Engineer: The site centres on an arginine that sits on a loop beside a stretch of hydrophobic strand residues. It belongs to 30S ribosomal protein S17 from Puccinia triticina, and the binder is a nanobody.

The target sequence is LRTTPSASSMSLLAVAKPIAKPVVGVVIQSGIQPKTVKVLRTTQVLHRVVPKAIKKSVVYTVHDEKNSARRGDKVEIIPAGRRISTNKTYALSQILR

The starting binder is QVQLQESGGGLVQAGGSLRLSCAASGSVSSSLWMGWYRQAPGKQRELLASIIIDGSIDYADSVKDRFTISRDNAKNTVYLQINSLKPEDTAVYYCNSFYEYYDDSYRDYWGQGTQVTVSS

Modelled complex:
């Protein structure tokens, strides 16, 4: 299915549920709030006008139950399936080092 | 290379205030994270406050009602306003930054520190 259906037609198709897809990023902050890290994810997206990739960055607030991640770590995170706290809906899955 | 220079420390009476500054110079690109630590003699360095690239700010619980972090991106400078100072706040205060470079590497820079001494 390579077509790009309209927003309304996607609501009628078997739109994939938000699958617990792993997201990879870099820890940019740990150790200020317990069991909490901030993870930066940078992706490249195609520019609409110029045929070149541009960077897009998002910061996630991530639950780290064991306080195991440190700044600079490459990590995998997943949606927690529920809100853990204010703005914390992802959890640390593994440290990729 | 990025160089960080702290200033604004000094001797102050309990209950007083200081404004610490951290100016970044050199081959400065967009910072991912900037923040302030402190270290008292014989103690571990502790993280006090941070500003990250999305503009969000965090504080350690021990200081969140008394300290305020802010930044001036045009000057590549981060500030820490430290109010209602107590003798327990006596320490060397360090600025720290975490940068992403074009080669997708990440670099961590520290200033030399500025002494804050609070007398009773």
């Amino acid at each position: 299915l390579r077509t790009t259906p309209s927003a309304s037609s996607m609501s009628l198709l078997a739109v994939a549920k938000p699958i617990a897809k792993p997201v990879v990023g870099v820890v940019i902050q740990s150790g200020i709030q317990p069991k909490t890290v901030k993870v930066l994810r940078t992706t490249q997206v195609l520019h609409r006008v110029v045929p070149k990739a541009i960077k897009k960055s998002v910061v996630y607030t991530v639950h780290d139950e064991k306080n195991s991640a440190r700044r600079g770590d490459k990590v995998e995170i997943i949606p927690a399936g529920r809100r853990i706290s204010t703005n914390k809906t992802y959890a640390l899955s593994q440290i990729l080092r | 290379q990025v160089q960080l220079q702290e200033s604004g420390g000094g001797l102050v009476q309990a209950g007083g205030s200081l404004r610490l500054s951290c100016a970044a110079s050199g081959s400065v690109s967009s910072s991912l994270w900037m923040g302030w630590y402190r270290q008292a003699p014989g103690k571990q360095r502790e993280l006090l406050a941070s500003i990250i690239i999305d503009g969000s700010i965090d504080y350690a619980d021990s200081v969140k009602d008394r300290f305020t972090i802010s930044r001036d991106n045009a000057k590549n400078t981060v500030y820490l306003q430290i109010n209602s100072l107590k003798p327990e706040d006596t320490a060397v205060y360090y600025c720290n930054s975490f940068y992403e470079y074009y080669d997708d590497s990440y670099r961590d820079y520290w200033g030399q520190g500025t002494q804050v001494t609070v007398s009773s």

Analyst: Every structure and binding effect here is computed, not measured. Numbering runs sequentially along each chain, with no antibody scheme. That arginine is the target's Arg71, which the binder's Trp33, Asn96, Phe98 and Asp108 surround. Nearby, CDR2 meets target Ile28, Gln29 and Ile32. Each round edits the parent, meaning the best design so far.

Engineer: What would you expect from F98S/E100N?

Analyst: Expect much weaker binding, with no reliable pose. In the parent's CDR3, Phe98 rests against target Ile28 and Arg71, and Glu100 forms a salt bridge with target Lys55. The ring and the charge go together, so either loss could matter.

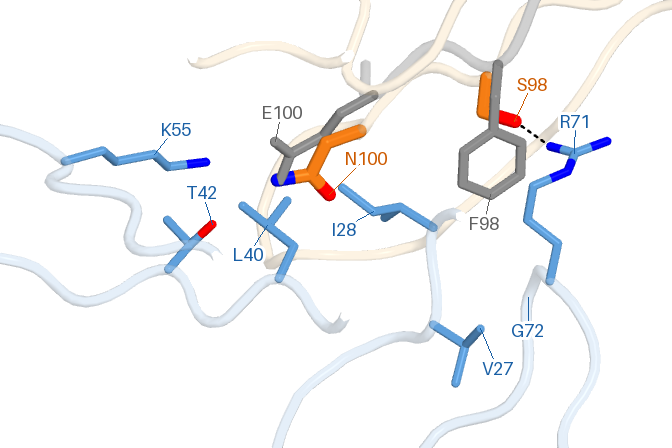
F98S/E100N near target Ile28, Lys55 and Arg71, with old side chains gray, new ones orange and target residues blue. Here and below, any dashes link polar atoms that lie close in one sampled model; a bond that most other predictions lack is treated as absent in the text.

Engineer: Tell me what R107K does to affinity.

Analyst: It leaves predicted affinity about unchanged. This CDR3 position keeps its positive charge, and neither side chain holds a lasting contact with the target.

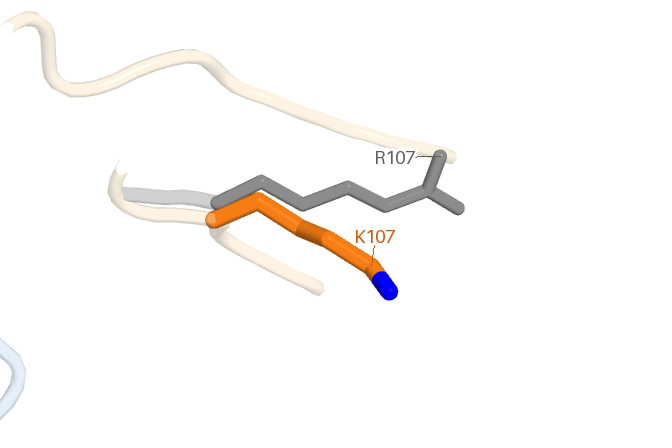
R107K, with no target residue close enough to draw.

Engineer: Describe the change from D58P/F98G.

Analyst: Predicted affinity falls sharply, and the pose becomes uncertain. Asp58 in CDR2 hydrogen-bonds to target Gln29 and lies against Ile32. Proline lacks that polar group and constrains the backbone, while glycine removes the Phe98 ring.

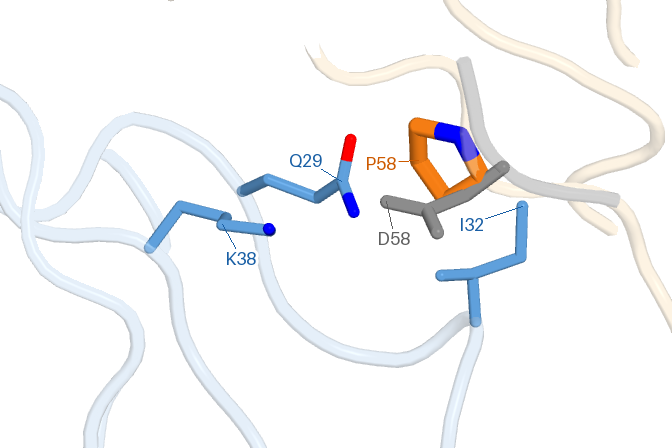
D58P on the parent's pose, near target Gln29, Ile32 and Lys38.

Engineer: Does I53Y/Y106I leave binding better or worse?

Analyst: Worse, as modelled. Ile53 in CDR2 only grazes target Leu40 and Val59, whereas tyrosine lies against Ser57 and Val59 and hydrogen-bonds to their backbone. Binder Leu47 and Tyr101 gain contacts too. But in CDR3, Ile106 gives up tyrosine's packing on target Val26 and just brushes Leu40. That loss may outweigh the gains, though neither edit is tried alone.

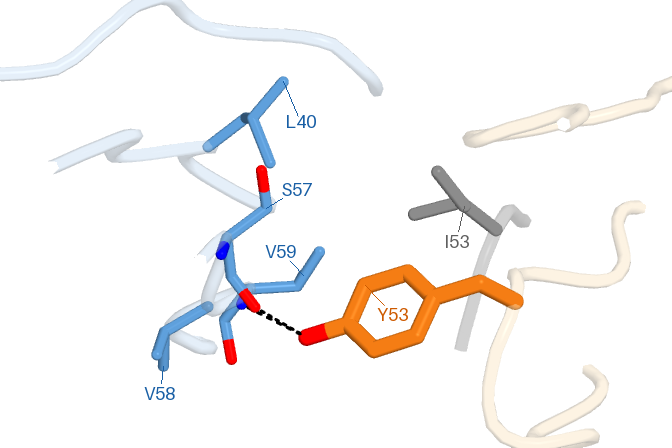
I53Y beside target Leu40, Ser57 and Val59.

Engineer: Where does F98T stand relative to the parent?

Analyst: Far behind in the prediction, without a dependable pose. This isolates position 98. Threonine is probably too short and polar to cover target Ile28 and lie along Arg71 as a flat ring can.

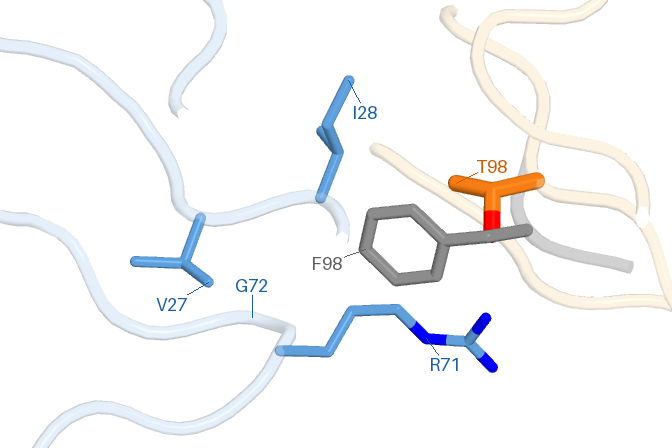
F98T beside target Ile28 and Arg71.

Engineer: Does W33T/S50W strengthen binding?

Analyst: No, predicted binding gets far weaker, and the binder has no clear placement. Trp33 in CDR1 touches target Gln29 and Arg71, and both it and CDR2's Ser50 hydrogen-bond to Gln29. Threonine shortens one side chain, while tryptophan may crowd the other's space.

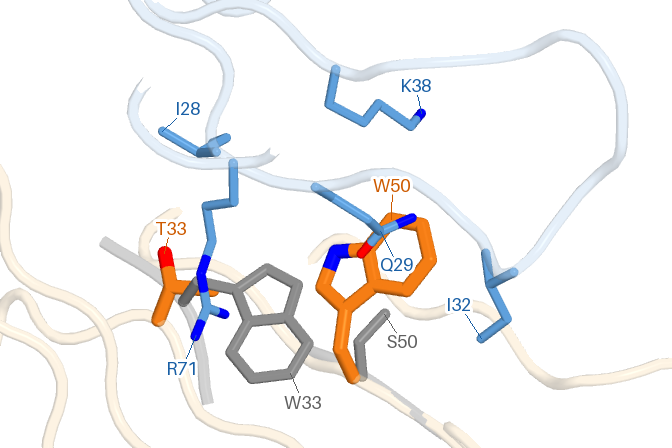
W33T/S50W on the parent's pose, near target Gln29 and Arg71.

Engineer: What would you expect from Y59R/F98Q?

Analyst: Expect much weaker binding, with the pose in doubt. Tyr59 in CDR2 bonds to target Gln33 through its backbone, which arginine could also do. Polar glutamine replacing the ring against target Ile28 is the likelier cause, given F98T.

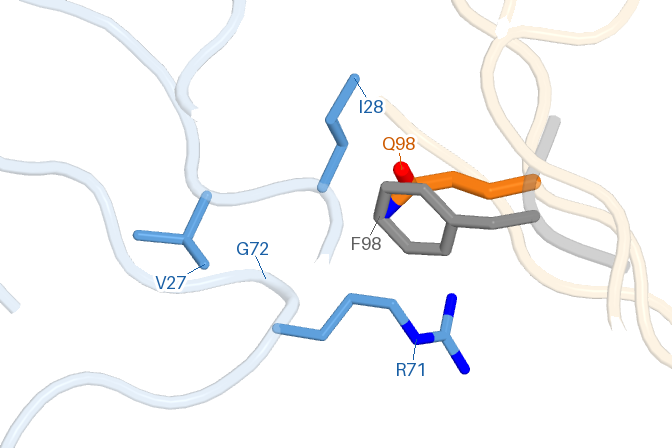
F98Q beside target Ile28 and Arg71.

Engineer: What does I53N/D58F do to affinity?

Analyst: It lowers predicted affinity greatly, leaving no convincing pose. Ile53 has little contact to lose, so I suspect position 58, where phenylalanine adds bulk and cannot hydrogen-bond to target Gln29.

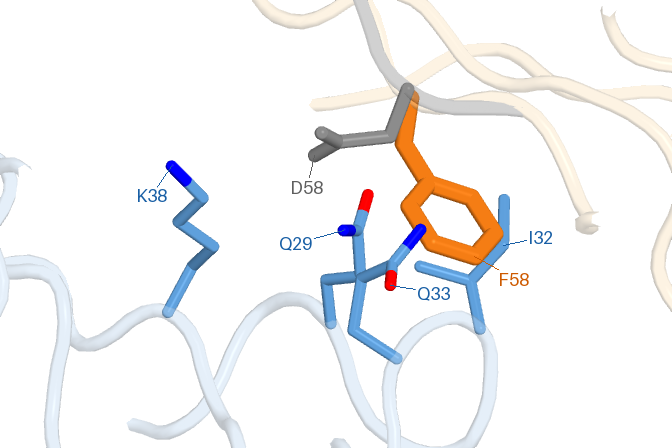
D58F on the parent's pose, near target Gln29, Ile32 and Lys38.

Engineer: Describe the change from S50Y/D58M.

Analyst: Predicted affinity falls, and the binder docks differently. Both hydrogen bonds from these positions to target Gln29 disappear. Tyr50 instead meets target Pro22 and Val24 and bonds to Glu76, while Met58 touches Glu76 and Leu96. The larger side chains may not fit the original site.

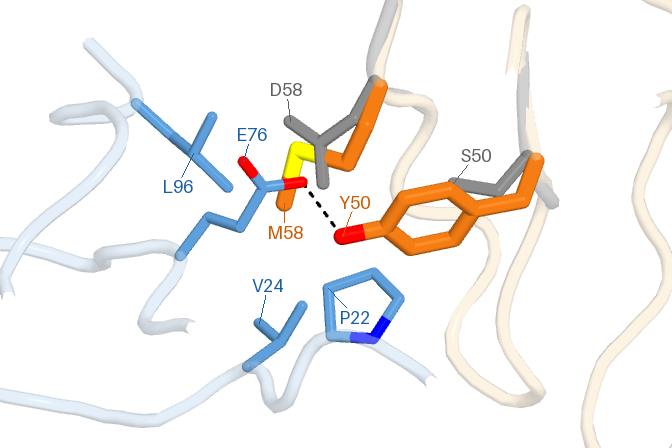
S50Y/D58M near target Pro22, Val24, Glu76 and Leu96, with the parent overlaid on the variant's pose.

Engineer: Is binding better or worse with F98W?

Analyst: Much worse in the model, with no trustworthy pose. Aromatic character alone is evidently not enough. The space by target Ile28 and Arg71 seems to suit phenylalanine's size and shape.

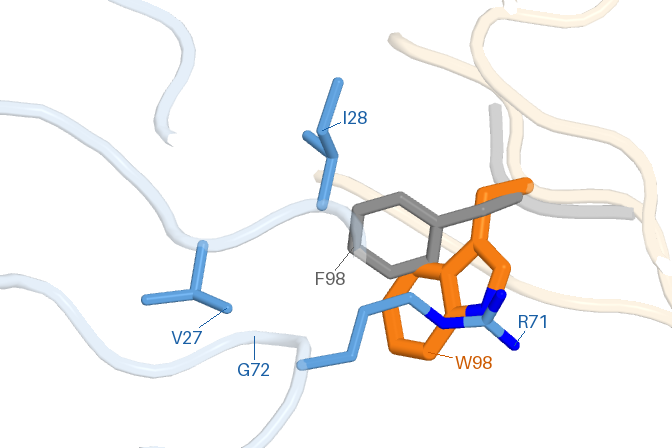
F98W on the parent's pose, beside target Ile28 and Arg71.

Engineer: Where does W33S/D108M stand?

Analyst: Far behind the parent, as predicted, and its placement is unresolved. Serine removes the large side chain lying against target Gln29 and Arg71, and neutral methionine cannot keep the salt bridge from CDR3's Asp108 to Arg71. The arginine is stripped of packing and a countercharge at once.

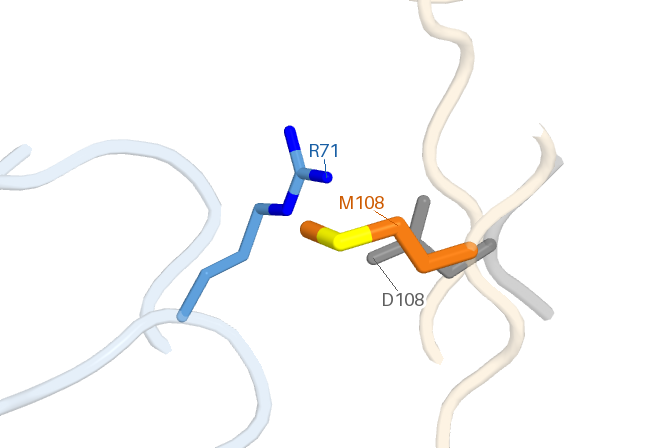
D108M on the parent's pose, beside target Arg71.

Engineer: Does M34E strengthen binding?

Analyst: Yes, it strengthens predicted binding and gives us a new parent. Neither methionine nor glutamate at this CDR1 position makes a steady target contact, so the contacts don't explain the gain.

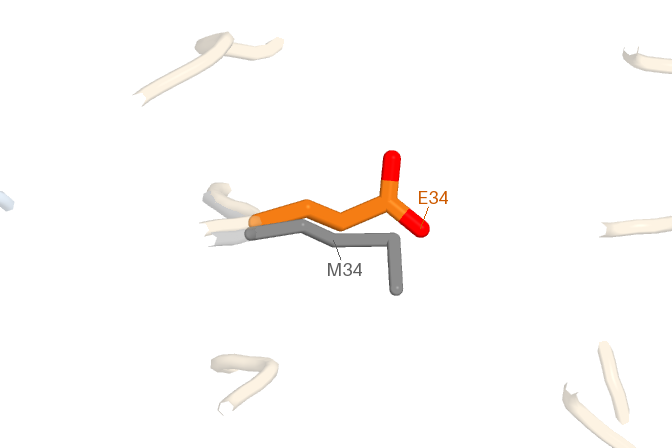
M34E, with no target residue close enough to draw.

Engineer: What would you expect from S31I/W33M?

Analyst: Expect stronger binding, probably, so both edits carry forward. Position 31 in CDR1 stays clear of the target. Met33 loses tryptophan's contacts with target Gln29 but still lies against Arg71, so that hydrogen bond looks dispensable. A long, flexible hydrophobic chain may suit the arginine, though the credit can't be divided.

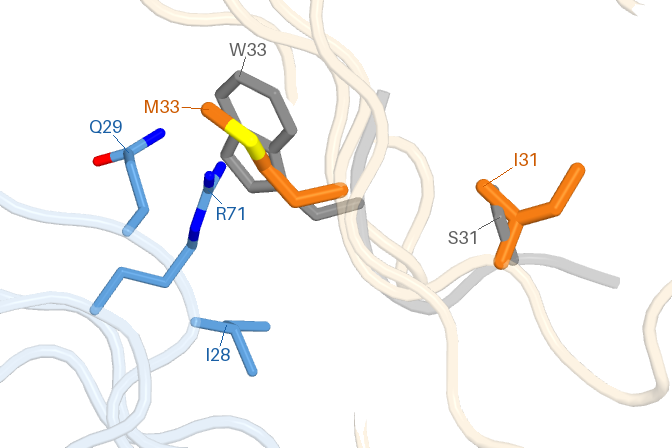
S31I/W33M near target Ile28, Gln29 and Arg71.

Engineer: Tell me what Y106W does to affinity.

Analyst: It leaves computed affinity about the same, so the parent stays. Tryptophan covers target Val26 as tyrosine does. Binder Asp103 gains a salt bridge to target Lys55, with no clear net benefit.

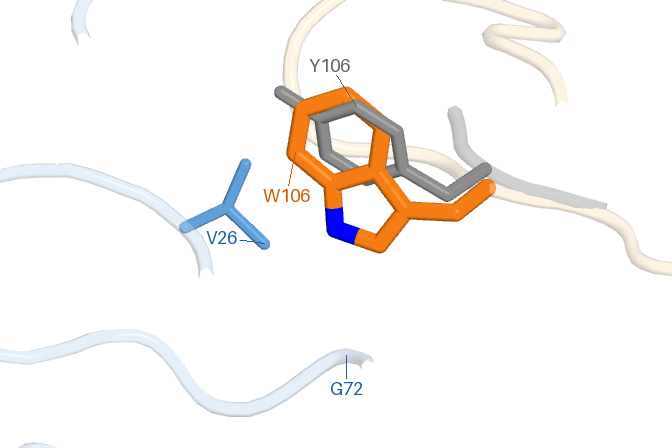
Y106W beside target Val26 and Gly72.

Engineer: Describe the change from Y59G/D108E.

Analyst: Predicted affinity falls steeply, and no pose is well supported. Glutamate keeps the charge, but its extra length may misalign the salt bridge to target Arg71. Alternatively, glycine may loosen the backbone that bonds to target Gln33.

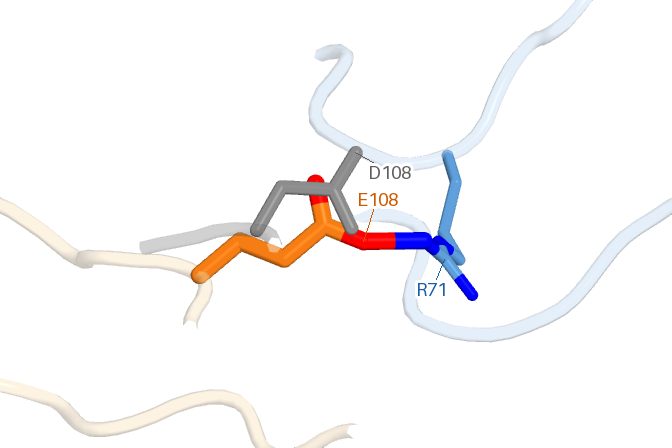
D108E beside target Arg71.

Engineer: Does S30R/I52L leave binding better or worse?

Analyst: Better, by prediction, and it becomes the parent. Ser30 in CDR1 has no lasting contact, but arginine reaches target Thr42 and Ser57 with hydrogen bonds, despite the like charge of nearby Lys55. Leu52 in CDR2 keeps isoleucine's packing against target Ile28 and Lys38. In the framework, Leu47 gains contact with target Gln29, and Asp61 bonds to Gln33. Arginine's reach is a plausible contributor, though not isolated.

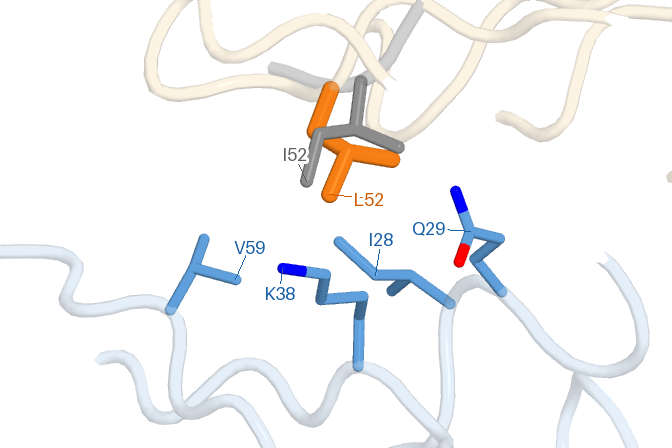
I52L beside target Ile28, Gln29, Lys38 and Val59.

Engineer: Where does Y106H stand?

Analyst: Level with the parent in the model, and it isn't kept. Histidine also rests on target Val26, so this position appears to accept rings of different sizes.

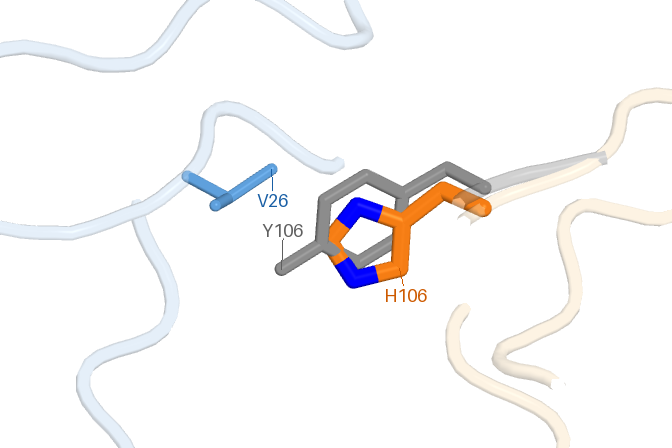
Y106H beside target Val26.

Engineer: Does S50N/D54T strengthen binding?

Analyst: No, predicted binding stays about the same, and so does the parent. Asn50 preserves the hydrogen bond to target Gln29, and Thr54 in CDR2 touches target Val59 as aspartate does. Binder Tyr37 gains a bond to target Arg71, while Tyr59 loses its bond to Gln33. Compact polar substitutes seem tolerated here.

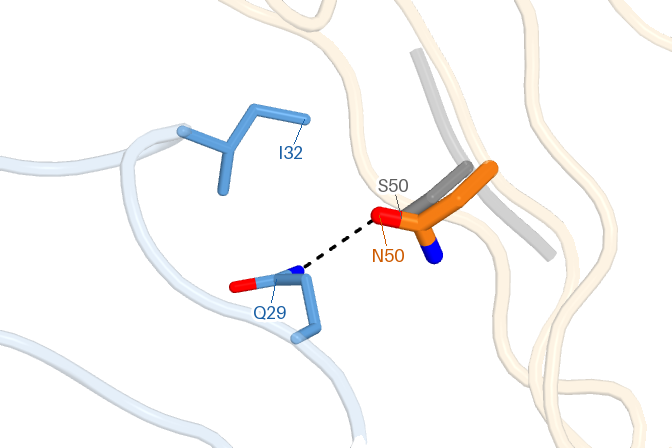
S50N beside target Gln29 and Ile32.

Engineer: What would you expect from R30Q/D54F?

Analyst: Expect weaker binding, likely. The shorter Gln30 loses arginine's bonds to target Thr42 and Ser57, and binder Asp58 loses the salt bridge it makes to target Lys38 in the parent. Phe54 adds packing on target Ser57 alongside Val59, and binder Leu52 picks up Gln29, but this apparently fails to repay the lost polar contacts.

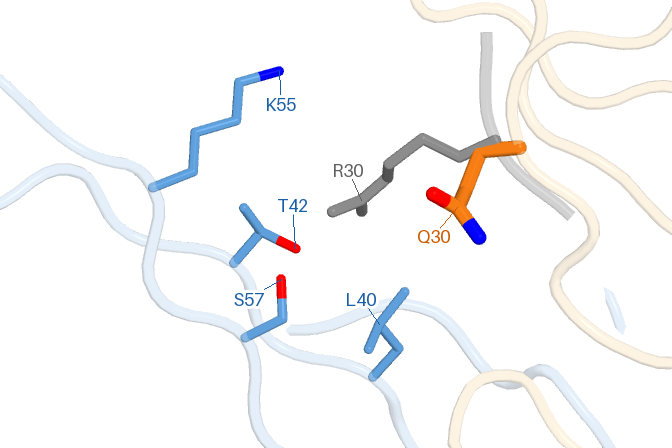
R30Q near target Thr42, Lys55 and Ser57.

Engineer: Which design is best overall?

Analyst: The one carrying S30R/S31I/W33M/M34E/I52L. It is predicted to bind far better than the start, with a confidently modelled interface.

Its sequence is QVQLQESGGGLVQAGGSLRLSCAASGSVSRILMEGWYRQAPGKQRELLASILIDGSIDYADSVKDRFTISRDNAKNTVYLQINSLKPEDTAVYYCNSFYEYYDDSYRDYWGQGTQVTVSS

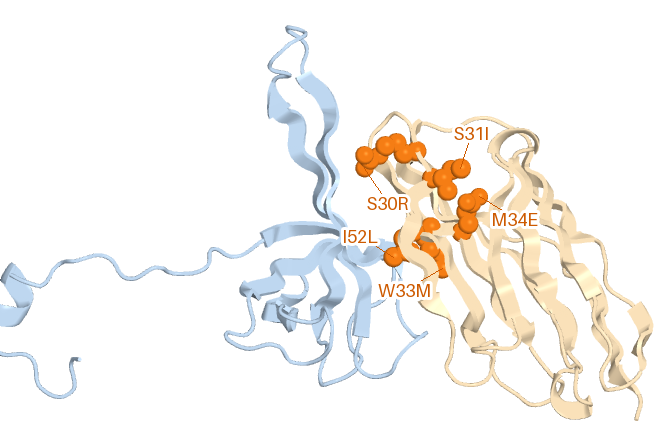
The final complex, with the target pale blue, the binder pale orange and side chains that differ from the start as orange spheres.

Engineer: So what does this target want from a binder?

Analyst: The predictions favor a close fit around target Ile28 and Arg71. The firmest evidence is for binder Phe98, since threonine and tryptophan each do badly there on their own. Around it they favor Asp108 as the arginine's countercharge, Asn96 as its hydrogen-bond partner, and a long hydrophobic side chain such as Met33.

At target Gln29, they favor a compact polar residue at binder position 50, and Asp58, which also pairs with target Lys38. Binder Leu32, Leu47 and Leu52 supply hydrophobic packing, and a ring at 106 covers target Val26. At the edges, binder Arg30 reaches target Thr42 and Ser57, Glu100 pairs with Lys55, and Asp61 and the Tyr59 backbone bond to Gln33. Glu34 is favored for reasons the contacts don't show.

The predictions argue against replacing Phe98. Less firmly, because those edits come in pairs, they also argue against bulky residues at 50 or 58, short ones at 33, and changes to Tyr59 or Asp108.